# Tuning a minibinder against an archaeal MoaD/ThiS family protein

The target is a MoaD/ThiS family protein from a Candidatus Bathyarchaeota archaeon.

Target sequence: MEVRIRYLSREMAKLFGSDKKREIISLSDNAKYEDLLNLLNEKYKKAVETLYGGKYREMMSDVFMFICEGNFVEGMSDKKINPNSEVLVAYADIGG

Starting binder: SRETVLAVAAFYLRNIARYKKKVEDQVAASGSEARKRDLRDEYRRKFRESVGDAYETLRFATADPEEFRGQFDALA

Structure prediction before any mutation:
Amino acid sequence: MEVRIRYLSREMAKLFGSDKKREIISLSDNAKYEDLLNLLNEKYKKAVETLYGGKYREMMSDVFMFICEGNFVEGMSDKKINPNSEVLVAYADIGG
Amino acid sequence: SRETVLAVAAFYLRNIARYKKKVEDQVAASGSEARKRDLRDEYRRKFRESVGDAYETLRFATADPEEFRGQFDALA
Repeated sequence: MEVRIRYLSREMAKLFGSDKKREIISLSDNAKYEDLLNLLNEKYKKAVETLYGGKYREMMSDVFMFICEGNFVEGMSDKKINPNSEVLVAYADIGG
Repeated sequence: SRETVLAVAAFYLRNIARYKKKVEDQVAASGSEARKRDLRDEYRRKFRESVGDAYETLRFATADPEEFRGQFDALA
């Protein structure tokens, strides 16, 4: 199945290894939102290791919100992914 | 869900308020009117960006962002 991801900015997208604000991720047809979150976490770990020299320690779940169909994705982790929906990745740290 | 909408709004409002206080403290500590102006201008720019992000996120959470306009405006 193909899952549509929307990043709030290109800067956030880079933290997930994407050069675009919209990305399509391939998962198994039986994938659950937990599988998507795990894949996003792996993309995040790889990207921040490259950008910050390997020792970036902030956890993905501490920095970002993941929203789909009006709900936090973490609250739906055991549910099958809806292929017709888009997942928003959002970050709100304004002052660093 | 309504719980998600409120949590999103609260998250952005809290972070903006924290940053506003940080900038206000920097302004109060500055002896330079040019520095104070630069700090306020940077706050205003960051504030507008953060409200835009909040509105986009709230729409994605299936909310009308105008519901929270008064609370965001209070931090302008």

Every structure and binding effect described here comes from computation, not measurement.

## Around target Ile94 and the loop after binder helix 2

Round 1 tests p.Ile16Leu in binder helix 1, where Ile16 grazes target Ile94. If the binder carries it, does binding get stronger?

Prediction: No, it weakens, and the starting design remains the parent, the best so far. Leu16 still grazes Ile94, while binder Asn15 gains contact with that residue and binder Tyr12 loses target Ala92. The altered branching may nudge the helix.

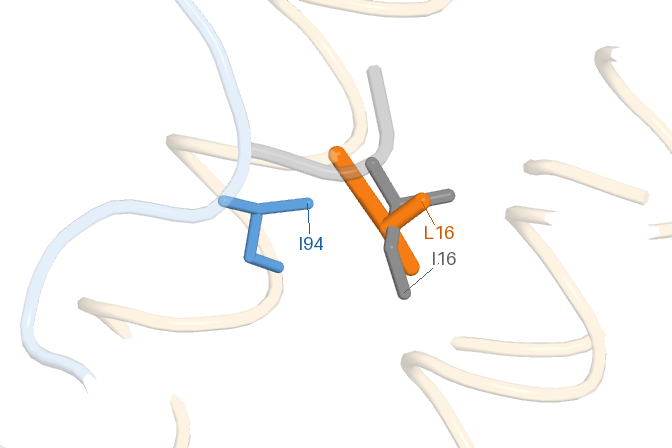
Binder p.Ile16Leu near Ile94, with the old side chain gray, the new one orange and target residues blue. Throughout, dashed lines are the polar contacts of just the one model drawn; the description keeps to bonds found in a majority of the models.

Round 2 tests p.Phe47Ile in helix 2, where Phe47 only brushes target Ile94. Is it worth keeping?

Prediction: No, binding declines sharply, and no reliable pose emerges. Since the ring hardly meets the target, it may matter more for supporting the binder's own fold.

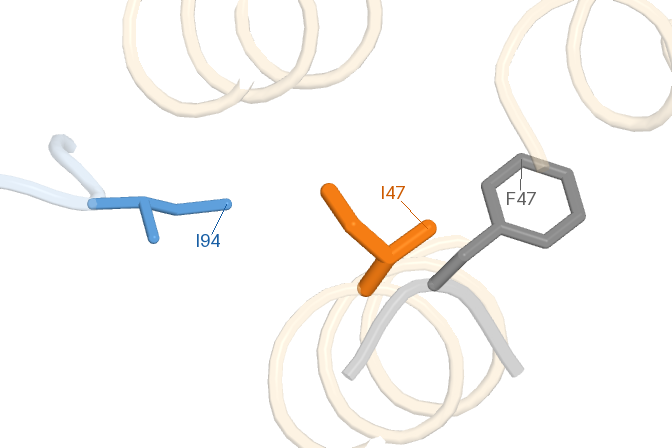
Binder p.Phe47Ile near target Ile94.

Round 3 makes p.Lys46Glu next door, where Lys46 rests against target Ile94. Does it count as affinity-maturing?

Prediction: No, it erodes affinity, and the binder's placement becomes uncertain. Glutamate reverses the charge and offers less hydrocarbon to lay against isoleucine, either of which could be responsible.

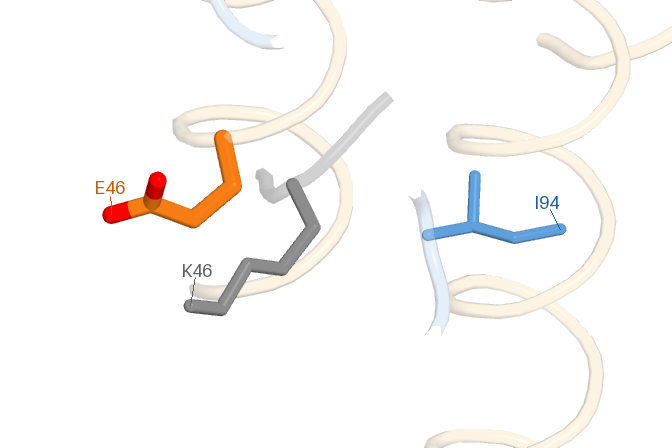
Binder p.Lys46Glu near target Ile94.

Round 4 brings p.Thr62Asp to the loop after helix 2, where Thr62 has no consistent contact with the target. Does it tend to improve or spoil binding?

Prediction: It tends to improve it, so Asp62 joins the parent. The aspartate makes no lasting contact either, leaving the gain unexplained by the interface.

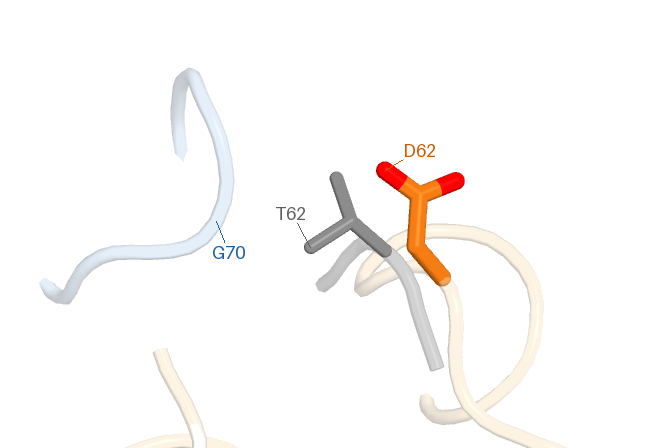
Binder p.Thr62Asp, shown with target Gly70.

Round 5 pairs p.Ile16Leu with p.Asp62Asn. Ile16 skims target Ile94, and Asp62 has no regular partner. Would the pair strengthen binding?

Prediction: No, it would weaken it, so the parent stands. Neither new residue keeps steady contact with the target. Leu16 was already unfavorable alone, so the cost of removing the charge at 62 is unclear.

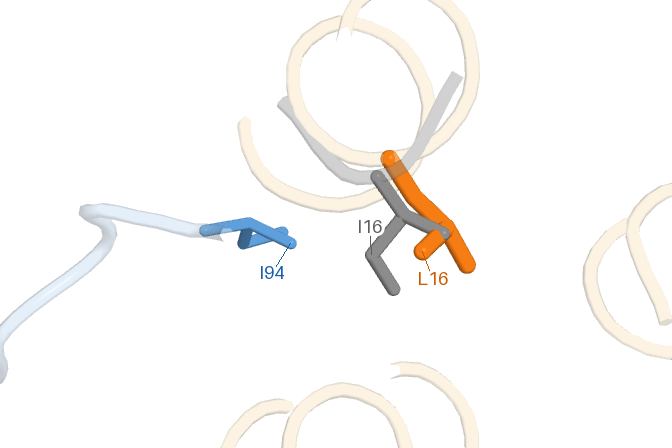
Binder p.Ile16Leu near target Ile94.

## Target residues 91 to 93, Met65 and Arg6

Round 6 tests p.Tyr12Arg in helix 1, where Tyr12 lies against target Met65, Tyr91 and Ala92. If adopted, would it be worth keeping?

Prediction: No, binding declines steeply, and the model cannot settle on a pose. In this parent, a flexible, charged chain apparently cannot stand in for the ring's packing.

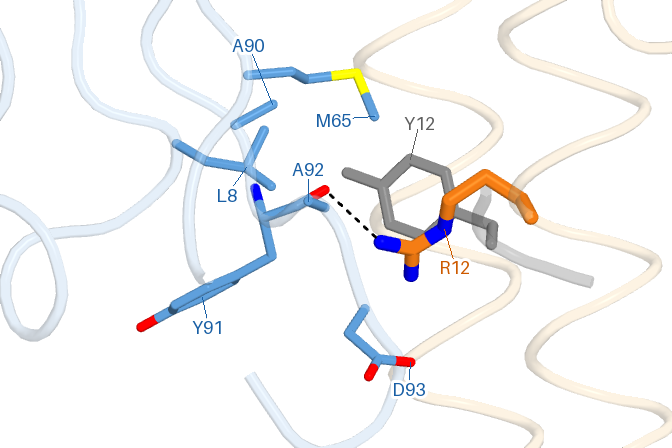
Binder p.Tyr12Arg among target Leu8, Met65, Ala90, Tyr91, Ala92 and Asp93.

Round 7 makes p.Glu56Ser in helix 2. Glu56 forms a salt bridge with target Arg6 and leans on Leu8. Is this an affinity-maturing change?

Prediction: No, affinity stays about flat, and the parent keeps Glu56. Serine gives up the bridge and hardly reaches Leu8. The bridge may be worth little because water competes for both charges.

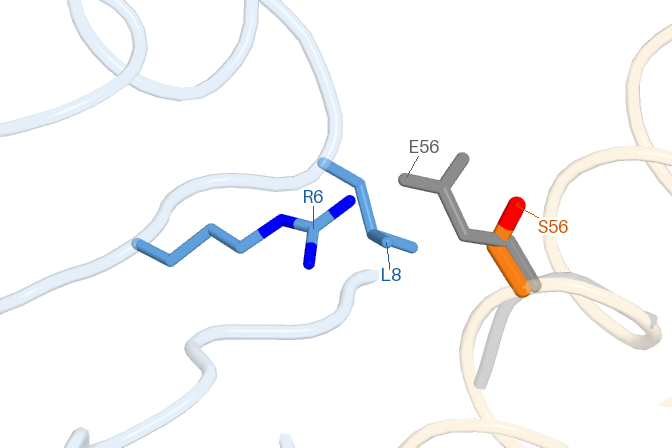
Binder p.Glu56Ser beside target Arg6 and Leu8.

Round 8 combines p.Asn15Ser and p.Lys46Glu. Asn15, in helix 1, touches target Ala92 and hydrogen-bonds to its backbone, while Lys46 lies on Ile94. Do they improve or spoil binding?

Prediction: They spoil it badly, leaving no dependable pose. Serine may be too short to reach the Ala92 backbone, but Glu46 was unfavorable by itself, so the loss cannot be assigned to Ser15 alone.

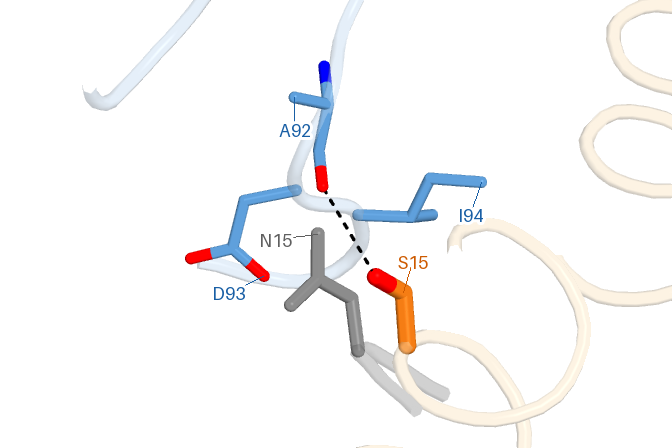
Binder p.Asn15Ser beside target Ala92, Asp93 and Ile94.

Round 9 combines p.Phe11Ile and p.Tyr12Arg in helix 1. Both old rings touch target Met65 and Ala92, and Tyr12 also meets Tyr91. If the binder carries both substitutions, does binding get stronger?

Prediction: Yes, it gets stronger, and both enter the parent. Ile11 keeps Met65 and Ala92, while Arg12 rests on Tyr91 and hydrogen-bonds to the backbone of Tyr91 and Asp93. Binder Asn15 gains contact with target Asp93, and binder Tyr19 loses Gly95.

Arg12 alone fared very poorly in this same parent, so the smaller Ile11 may let the arginine settle against the backbone. Ile11 is never tested alone.

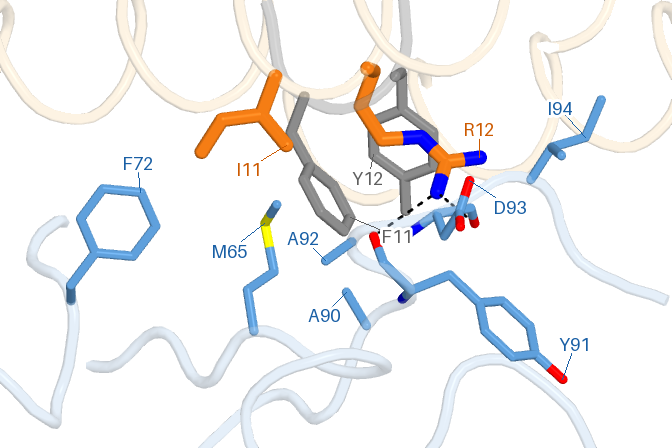
Binder p.Phe11Ile and p.Tyr12Arg with target Met65, Phe72 and Ala90 through Ile94.

Round 10 tries p.Ile11Arg, replacing the isoleucine that sits on target Met65 and Ala92. Is it worth keeping?

Prediction: No, binding declines, and Ile11 stays. Arg11 holds Ala92 but loses Met65, which probably prefers a nonpolar partner. Elsewhere, binder Asp53 gains target Tyr91 and binder Phe60 loses Glu86.

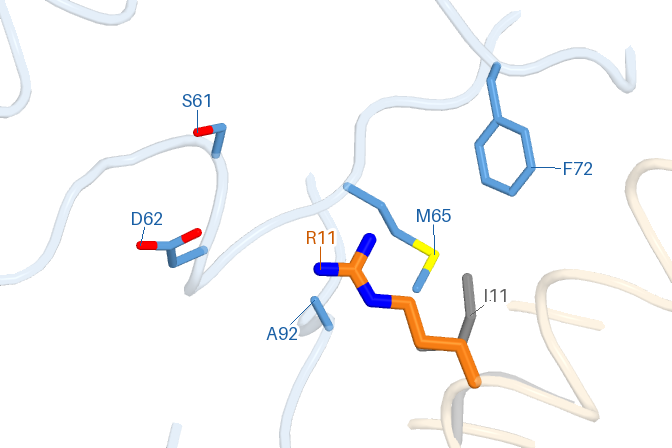
Binder p.Ile11Arg with target Ser61, Asp62, Met65, Phe72 and Ala92.

## The target's strands and Gly70 loop

Round 11 tests p.Phe60Leu in helix 2, where Phe60 covers target Ile67, Glu86 and Leu88. Would it mature affinity?

Prediction: No, it erodes affinity severely, and no convincing pose remains. Leucine is also hydrophobic, so the likely shortfall is the ring's broad, flat surface, which can span both strand residues.

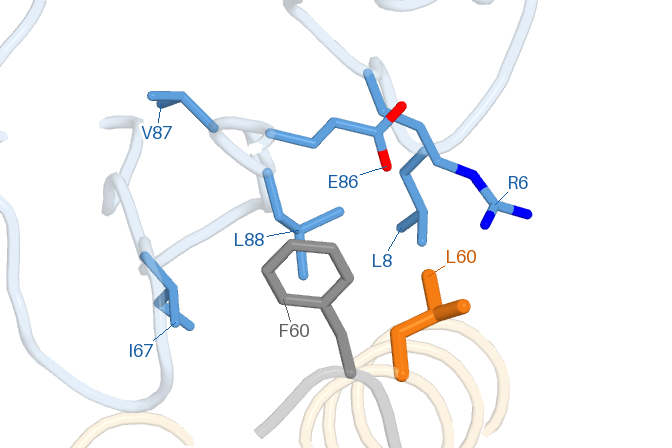
Binder p.Phe60Leu with target Arg6, Leu8, Ile67, Glu86, Val87 and Leu88.

Round 12 pairs p.Ser1Asp with p.Ser50Thr. At the binder's N-terminus, Ser1 makes a backbone-to-backbone hydrogen bond with target Gly70 and another bond to Asn71. Ser50, in helix 2, touches Ile94. Does the pair tend to improve or spoil binding?

Prediction: It spoils it greatly, and the pose becomes unreliable. Aspartate might be repelled by target Glu69, or threonine's extra methyl might crowd Ile94. This round cannot separate the two.

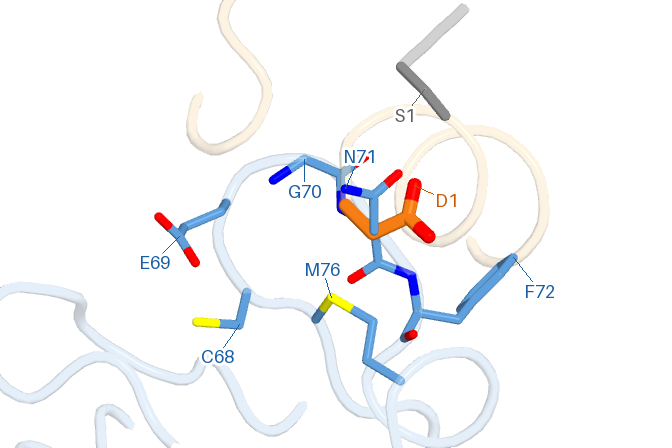
Binder p.Ser1Asp, laid onto the parent's pose, with target Cys68 through Phe72 and Met76.

Round 13 makes p.Asp53Asn in helix 2, where Asp53 sits against target Leu8. Would the binder hold on more strongly?

Prediction: No, far more weakly, so Asp53 stays. Asn53 still touches Leu8, but the salt bridge from binder Glu56 to target Arg6 disappears. Giving up that bridge cost little in round 7, so it is a doubtful explanation. The charge at 53 may matter in a way the contacts do not show.

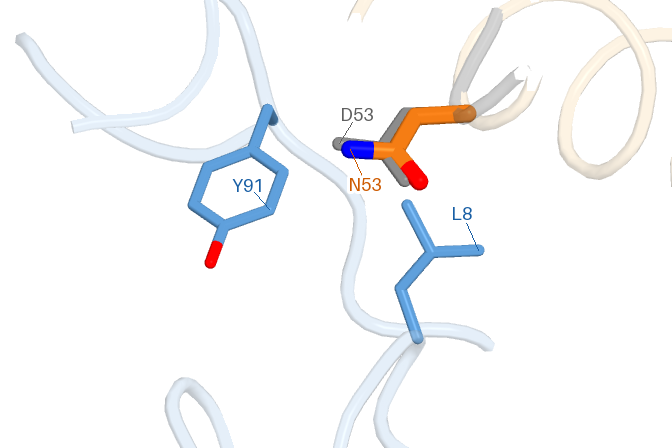
Binder p.Asp53Asn beside target Leu8 and Tyr91.

Round 14 tests p.Ala61Leu at the end of helix 2, where Ala61 makes no lasting contact with the target. Is it worth adopting?

Prediction: Yes, binding improves, and Leu61 joins the parent. It reaches target Ile67 and Gly70, probably extending the hydrophobic patch beside binder Phe60. Binder Ser1 also adds a hydrogen bond to the Gly70 backbone, and binder Asp53 gains contact with Tyr91.

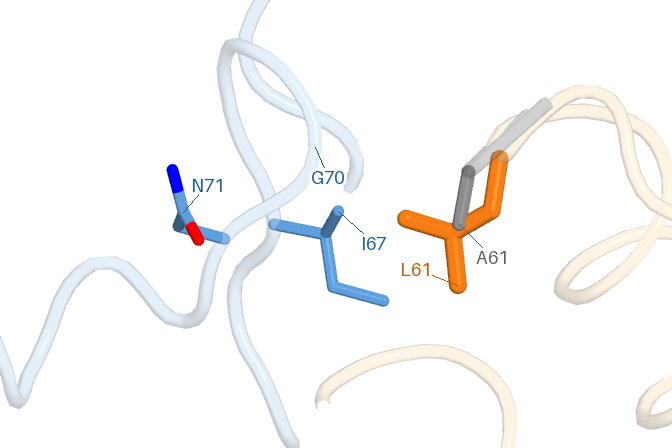
Binder p.Ala61Leu with target Ile67, Gly70 and Asn71.

## Binder helix 1 and target residues 91 to 94

Round 15 tries p.Arg12Phe. In this parent, Arg12 lies on target Tyr91 and hydrogen-bonds to its backbone. Is the substitution affinity-maturing?

Prediction: No, it erodes affinity, and Arg12 stays. Phe12 touches Met65 instead, and its side chain cannot make the hydrogen bond, a plausible cause. Binder Tyr19, Lys46 and Glu56 gain contacts, but Ser1 loses its added bond, and Asp53 and Thr57 lose target Tyr91 and Ala90, respectively.

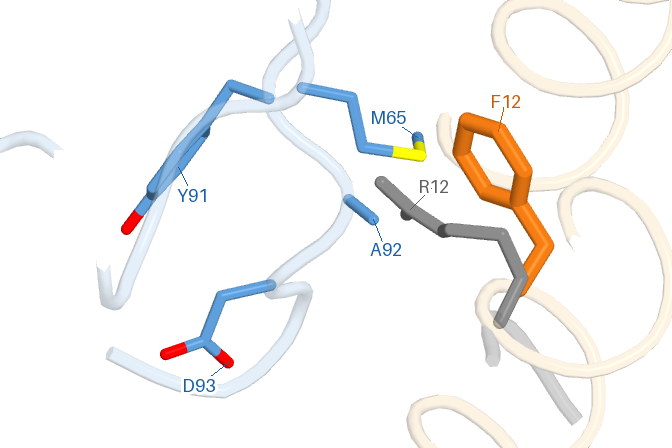
Binder p.Arg12Phe with target Met65, Tyr91, Ala92 and Asp93.

Round 16 tests p.Arg12Leu, replacing the same arginine bonded to target Tyr91. Does it improve or spoil binding?

Prediction: It spoils it heavily. Leu12 also turns to Met65, while binder Ile11 loses that contact. Binder Tyr19 gains target Gly95, but Ser1's added bond and Asp53's contact with Tyr91 go again. Leucine offers neither a hydrogen bond nor a ring's breadth, which may explain the larger drop.

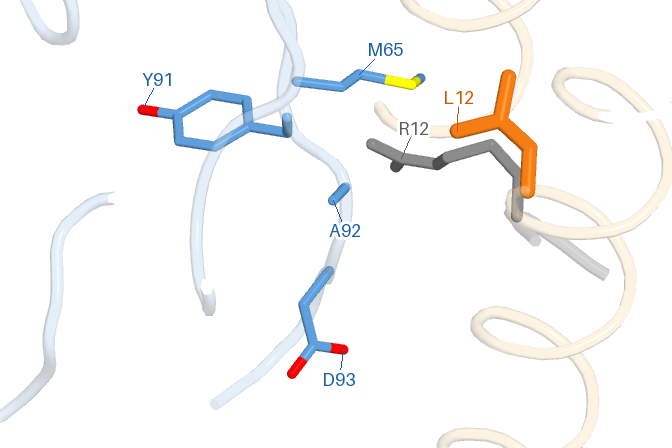
Binder p.Arg12Leu with target Met65, Tyr91, Ala92 and Asp93.

Round 17 tests p.Ile16Tyr, where Ile16 only grazes target Ile94. If the binder carries it, does binding get stronger?

Prediction: No, it weakens, and Ile16 stays. Tyr16 makes fuller contact with Ile94, but binder Asp53 loses target Tyr91. With leucine also unfavorable, isoleucine's shape may simply fit best between the binder's helices.

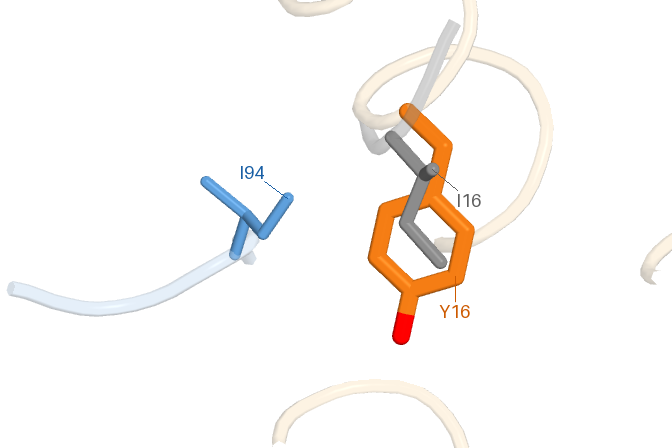
Binder p.Ile16Tyr near target Ile94.

## What this target asks of a binder

The best design comes from round 14 and carries p.Phe11Ile, p.Tyr12Arg, p.Ala61Leu and p.Thr62Asp. Its modelled interface is confident, and it is predicted to bind far better than the start.

Final binder: SRETVLAVAAIRLRNIARYKKKVEDQVAASGSEARKRDLRDEYRRKFRESVGDAYETLRFLDADPEEFRGQFDALA

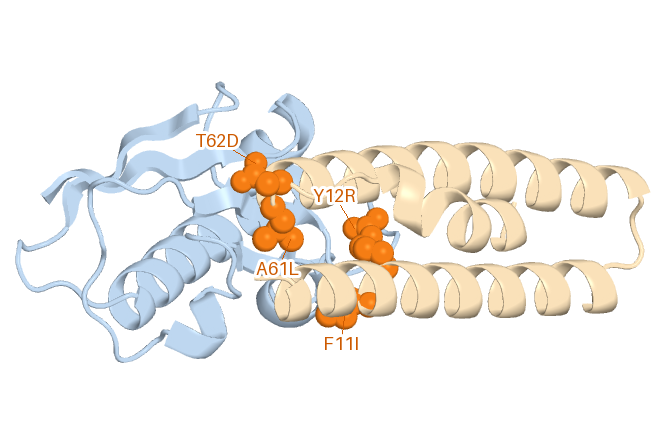
The final complex, with the target pale blue, the binder pale orange and the changed side chains as orange spheres.

The predictions favor hydrophobic cover for the target's strands: an aromatic ring at binder position 60 over Ile67 and Leu88, leucine at 61 beside it, and a compact nonpolar residue at 11 on Met65. Binder Thr4, Ala7 and Val8 meet target Phe72, and Tyr19 and Ser50 meet Ile94, though none is varied alone.

They also favor hydrogen bonds to the target's backbone, above all from binder Arg12 to Tyr91, provided Ile11 accompanies it. The bonds from binder Asn15 to Ala92 and Ser1 to Gly70 look worth preserving, on less direct evidence. Aspartate is preferred at 53 and 62, while the salt bridge from 56 appears dispensable.

The predictions argue against shrinking binder Phe47 or Phe60, placing arginine at 11 or glutamate at 46, trading Arg12 for a nonpolar residue, and replacing Ile16 with leucine or tyrosine.